Side-chain changes in a minibinder against a DUF342 domain-containing protein

The starting design was a 67-residue minibinder whose two helices, joined by a short loop, lay along the helices of a DUF342 domain-containing protein from Enterococcaceae. All structures and binding outcomes described here were computed, and none was measured.

Target sequence: MGNKNEQERSRNNRLISEKERNIDELSDDRRKLEDSLLFLNDHLQRGYRSLTSINEEDLRDGDHETLRLQRMNEEQEQLFHRHLQETEEEVLESYRSQRKVLDGEIEKLHKKRSEIPWD

Starting design: MKSGKKMKEELRAILQALESLAKASKGSSKPKYREAFEEFAEDVLDALERIIRELEEKLEEEEEEEE

The predicted pose of the binder on its target:
């Protein structure tokens, strides 16, 4: 009787620890993805500034081809920024949703453990 | 998960937009601009493909666990 209760308690503790590790992995995955998105954003900003710099003299001269290229670049930069912002929001929403599930599972396991008889 | 597929779709939209810009830039008469755009596009494509590959690996892992 007490030996079976201790085995069930140990199994329950292992499940709780597994869920806690899953939360750590979820947090690391979120950070990794956010870092990759920041890296991408940095390269986009630097790249567009470089393209603008190359075009500066022709833009001052009113060159029609260069004005068209610059407008296209600015419009696309705004689209990229919007997509990146939306992706960052989706990362946060995914984290919150998965965290809520894991927290609920841990709460259930704590309740089950508290119901295991001593003996 | 669902958001992983949505994130991948957003990043692929950026990839497609960049490919369209690369095509337009090849028509430019400005050699320095074409060269700079190619470097920019290559850097961005490398970063995008890395993120998309990570998302694809996560989606594959989730599908295997559901079996």

The binder's first helix ran over target residues M72 to S94, its loop sat near target E65, and its second helix returned along target residues N55 to D29. Each variant was made from, and compared with, the best design so far, called the parent sequence. All changes refer to binder residues.

The first variant, F40A, altered a second-helix phenylalanine that rested against target L44, G47, Y48 and L51. In its presence, predicted binding appeared greatly diminished, and the binder could not be placed with confidence. Glycine has no side chain, so the ring had probably filled a hollow over target G47 that alanine left empty.

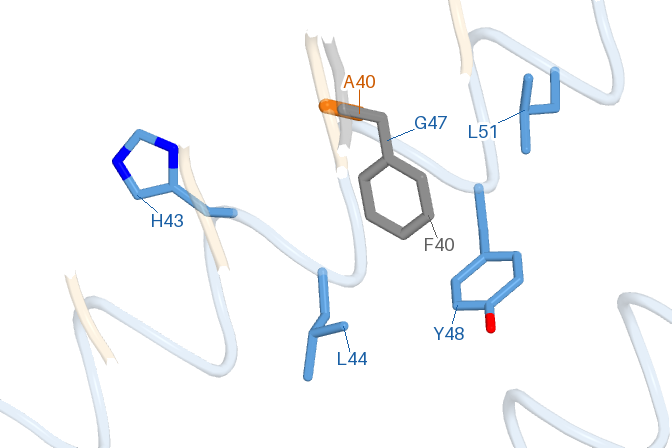
F40A near target L44, G47, Y48 and L51, with the old side chain in gray, the new one in orange and target residues in blue. Here and below, any dashes link polar atoms that lie close in one sampled model; a bond that most other predictions lack is treated as absent in the text.

E10R+I14M changed the first helix, where E10 hydrogen-bonded to target H83 close to the acidic E86 and E90, and I14 contacted target F80, H83 and L84. This variant showed a gain in predicted affinity and became the parent sequence. R10 formed salt bridges with both glutamates, while M14 kept the isoleucine's partners. Turning repulsion into attraction was a plausible cause, although the changes were not separated.

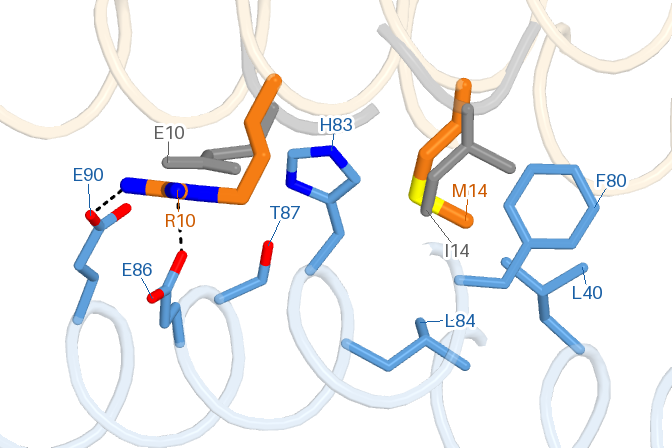
E10R+I14M near target F80, H83, L84, E86 and E90.

G27T+I51L replaced a glycine that grazed target E65 and a second-helix isoleucine lying on target S36, L37 and L40. The modelled complex was about as stable as before, and the parent was kept. T27 remained peripheral and the new leucine held only target L37, suggesting some latitude in how this site was filled.

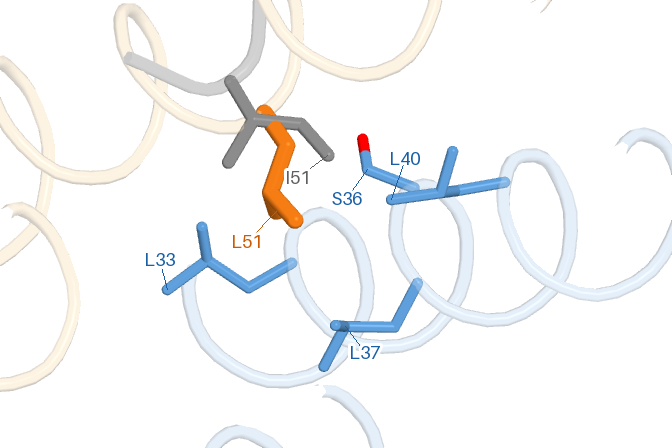
I51L near target S36, L37 and L40.

R10E+L18F exchanged the arginine bridging target E86 and E90 and a leucine touching target F80. The variant roughly matched the parent in the predictions and was not retained. E10 again faced like charges, but binder K6 now paired with target E90, and F18 still met F80. Either may have offset the lost bridges, or the arginine may have mattered less than its contacts implied.

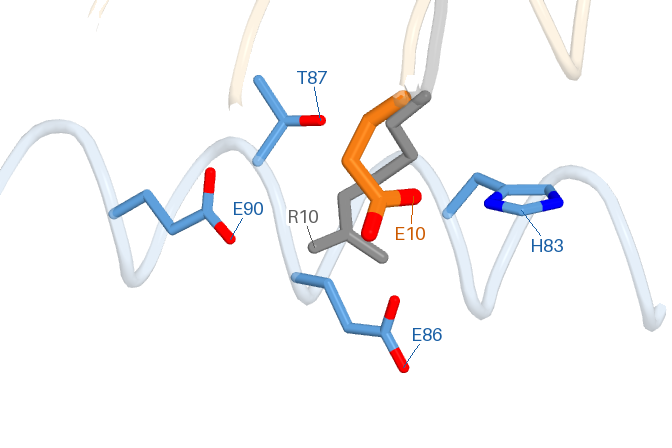
R10E near target H83, E86 and E90.

I51H returned to the isoleucine on target S36, L37 and L40. Predicted affinity fell sharply. Histidine touched target L33, S36 and L37 but not L40, and its rigid, polar ring probably fitted poorly among the leucines.

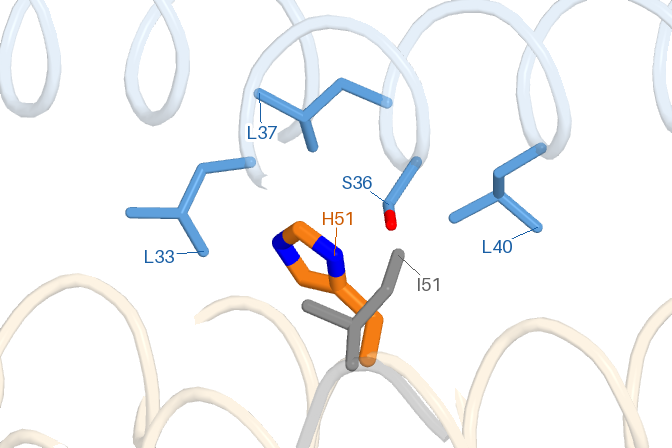
I51H near target L33, S36, L37 and L40.

In S3D+Y33R, the serine had only brushed target E90 and S94, whereas the second-helix tyrosine had covered target L51, N55 and L69 and hydrogen-bonded to N73. Binding appeared much weaker in the model. D3 stayed marginal. R33 found polar partners in target N55, T66 and D58 but lost L51 and N73, and the binder's loop lost hydrogen bonds. The new salt bridge to D58 seemingly could not replace the tyrosine's fit.

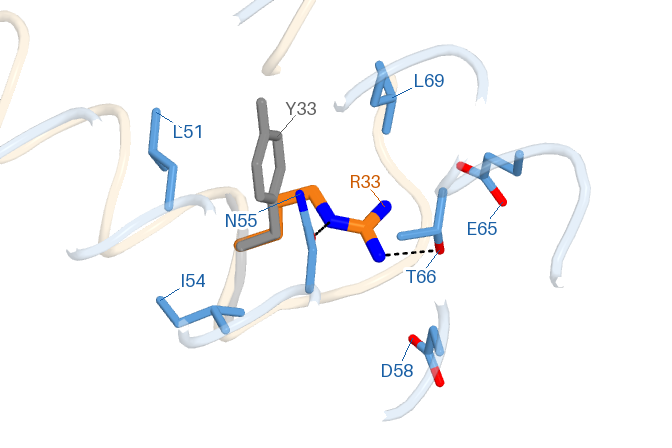
Y33R near target L51, N55, D58, T66 and L69.

A17I+S28D+L55Y altered an alanine whose backbone bonded to target Q76, a loop serine bonded to target E65, and a leucine on target L33. The variant showed a loss of predicted affinity. I17 reached target Q76, L79 and F80, but neither D28 nor Y55 held a steady contact. An aspartate near target E65 may have been repelled, though no single change could be blamed.

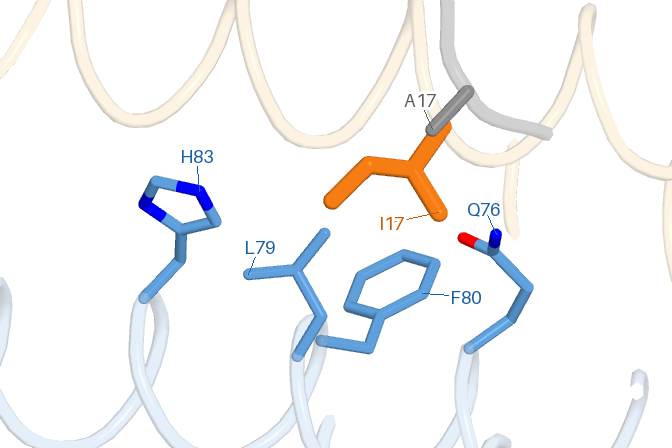
A17I near target Q76, L79 and F80.

M1E+M14W+Y33I replaced the terminal methionine on target Q98, the methionine on target F80, H83 and L84, and the tyrosine spanning target L51 to N73. The complex was computed to be far less stable. W14 added target L40 and a hydrogen bond to T87, but E1 had no lasting partner and I33 kept only L69. Losing the tyrosine was again a likely cause, although the bulky tryptophan may have contributed.

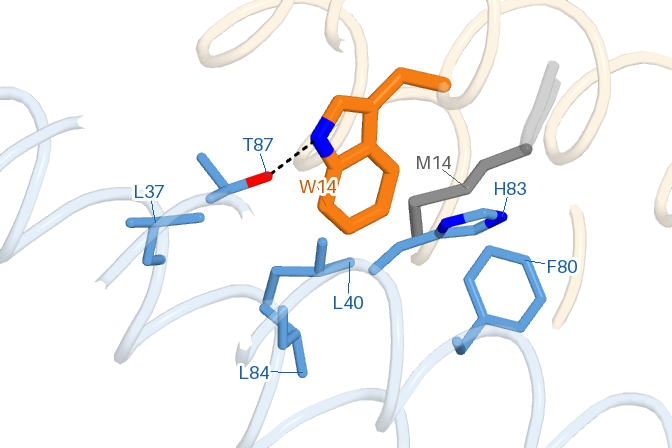
M14W near target L40, F80, H83, L84 and T87.

L18M changed only the first-helix leucine against target F80. It far outperformed the parent in the predictions and was carried forward. M18 touched the same ring, and binder A17 and L21 now did too, although two loop hydrogen bonds to target E65 disappeared. The flexible methionine may have let the helix settle around F80 in a way that leucine and phenylalanine had not.

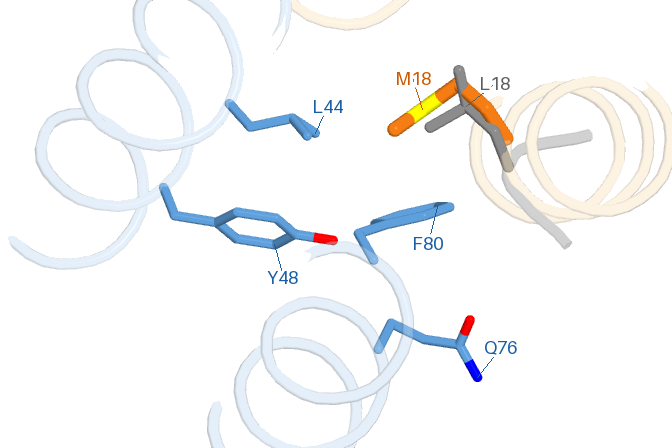
L18M near target Q76 and F80.

I51T+E61K+E65R combined the position over target S36, L37 and L40 with two glutamates near the binder's C terminus that had no stable partners. Predicted affinity went up, and this became the parent sequence. The small T51 kept target S36 and L37, K61 formed a salt bridge with target D29, and R65 formed one with target E25 while touching N22. Matching this acidic stretch with positive charge probably helped, though the changes were tested only together.

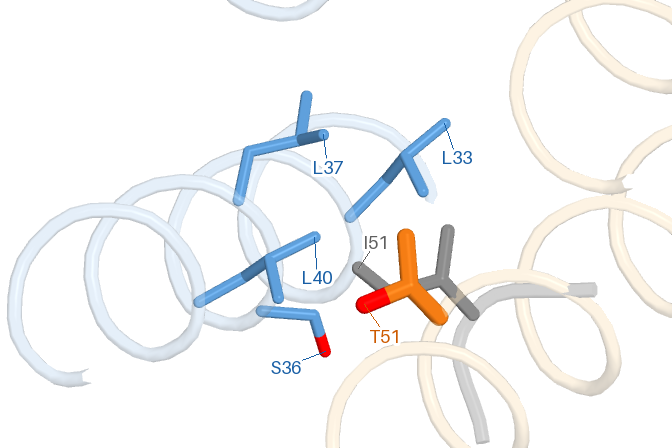
I51T near target S36, L37 and L40.

A36G+F40G+T51L replaced an alanine at the edge of target L51 and I54, the phenylalanine over target G47, and the threonine on target S36 and L37. Predicted binding appeared severely diminished. G36 remained marginal, the leucine touched only target L37, and G40 lost all steady contact. As with F40A, the emptied hollow was the likely cause, and two glycines may also have loosened the helix.

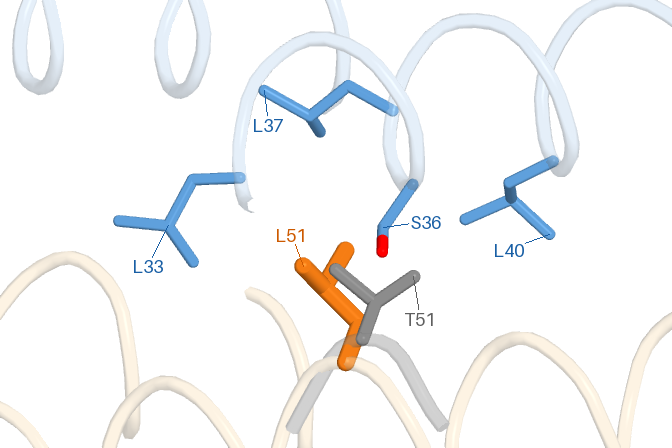
T51L near target S36, L37 and L40.

M7V+L21S+F37M reduced three hydrophobic residues, which lay respectively on target T87, E90 and V91, on M72, Q76 and F80, and on L51. The variant showed essentially no change in predicted affinity and was not adopted. V7 kept target T87 and E90, S21 hydrogen-bonded to Q76, and M37 still met L51. These partial replacements may have sufficed, even though binder M18 lost contact with F80.

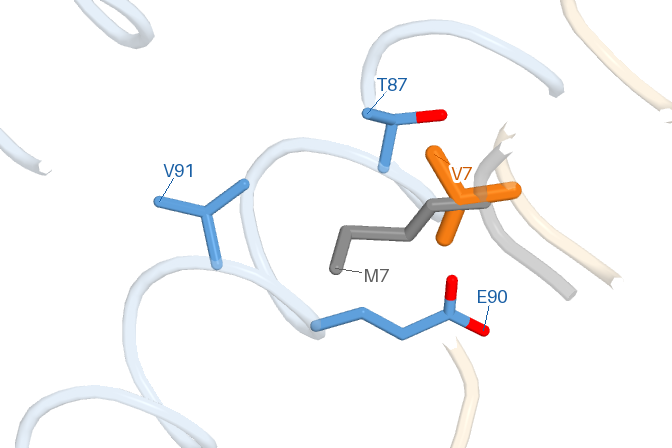
M7V near target T87, E90 and V91.

M7L+Y33F+L48K changed the methionine on target T87, E90 and V91, the tyrosine bonded to target N73, and a leucine on target L40. The modelled complex was much less stable. L7 lost target T87, F33 kept the ring contacts without the N73 bond, and K48 moved to target S36 and F39. The missing hydroxyl, a charge beside a hydrophobic surface, or both could have been responsible.

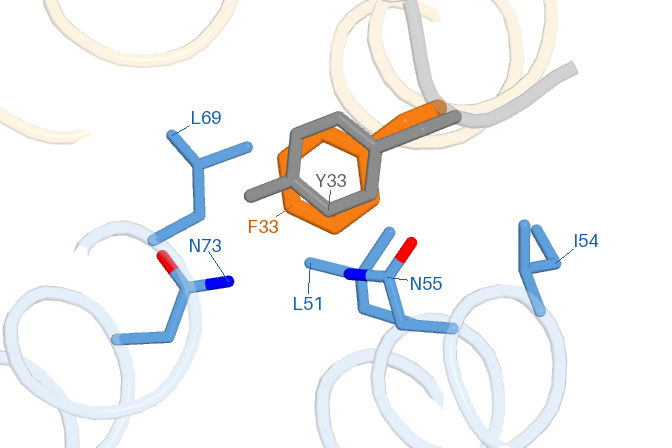
Y33F near target L51, N55, L69 and N73.

A13G+A17S+F40M altered an alanine outside the interface, an alanine on target F80, and the phenylalanine over target G47. It ranked level with the parent in the predictions, and the parent stayed. G13 remained free, S17 kept target F80, and M40 covered G47, Y48 and L51. This suggested that the hollow needed hydrophobic bulk, though not necessarily a ring.

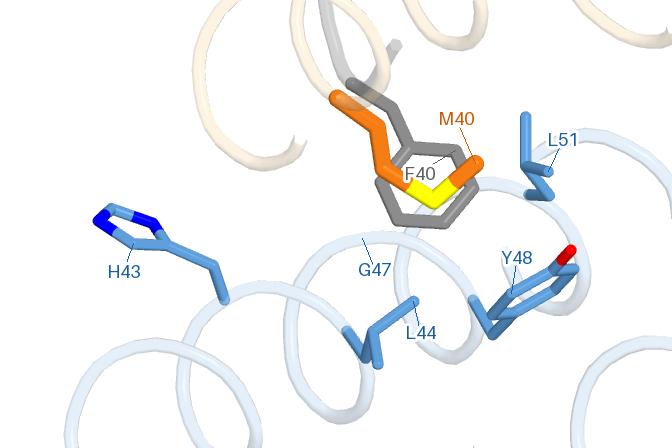
F40M near target G47, Y48 and L51.

S3E+K6R+K58M replaced a serine skimming target E90, a lysine paired with E90, and a lysine resting on target D29. Predicted affinity held steady, and the variant was set aside. E3 stayed peripheral, R6 preserved the salt bridge, and M58 added target L33 to D29, so the interactions were largely conserved.

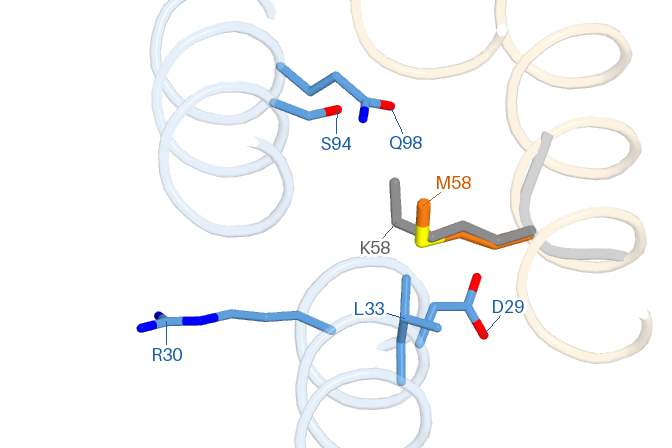
K58M near target D29 and L33.

K6R+K58M exchanged the same lysines, at target E90 and D29, without S3E. Binding again appeared unaffected in the model, and the parent remained. R6 and M58 made the same contacts as in the preceding variant, implying that S3E had made little difference.

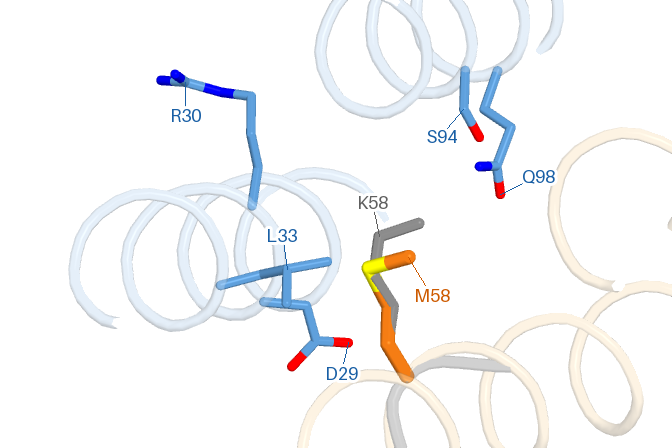
K58M beside target D29, R30 and L33.

M7V+K58M changed the methionine on target T87, E90 and V91 and the lysine on target D29. The variant showed no appreciable shift in predicted affinity and was not kept. V7 held only target E90, while M58 again reached L33. Either both sites were permissive or a loss and a gain cancelled.

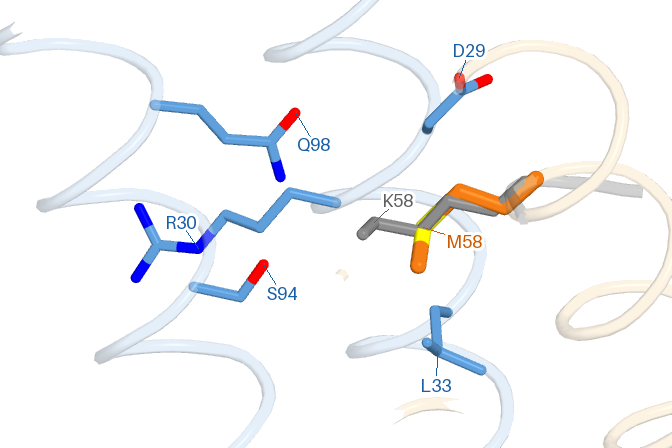
K58M with target D29 and L33 nearby.

The best design overall carried E10R+I14M+L18M+I51T+E61K+E65R. It had a confidently modelled interface and was predicted to bind far better than the starting design.

Final design: MKSGKKMKERLRAMLQAMESLAKASKGSSKPKYREAFEEFAEDVLDALERTIRELEEKLEKEEEREE

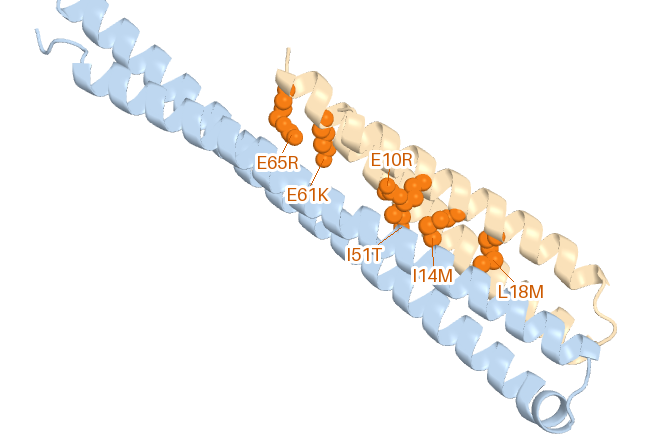
The final complex, with the target in pale blue, the binder in pale orange and the side chains that differ from the start as orange spheres.

Overall, the predictions favored hydrophobic packing at the centre of the interface and complementary charge at its margins. Binder position 40 needed a large nonpolar side chain, phenylalanine or methionine, over target G47, Y48 and L51. Tyrosine was favored at position 33, covering target L51 and L69 and bonding to N73, although its replacements always came with other changes. Around target F80, methionine at position 18 gave the only gain traceable to one change, and methionine also suited position 14. Positive residues at positions 10, 61 and 65, facing target E86, E90, D29 and E25, accompanied predicted gains without being tested alone. Position 51 accepted isoleucine, leucine or threonine, and positions 6, 7, 21, 37 and 58 tolerated some variation. The predictions argued against alanine or glycine at position 40, histidine at 51 and removal of the tyrosine at 33, and less certainly against aspartate at 28 and lysine at 48.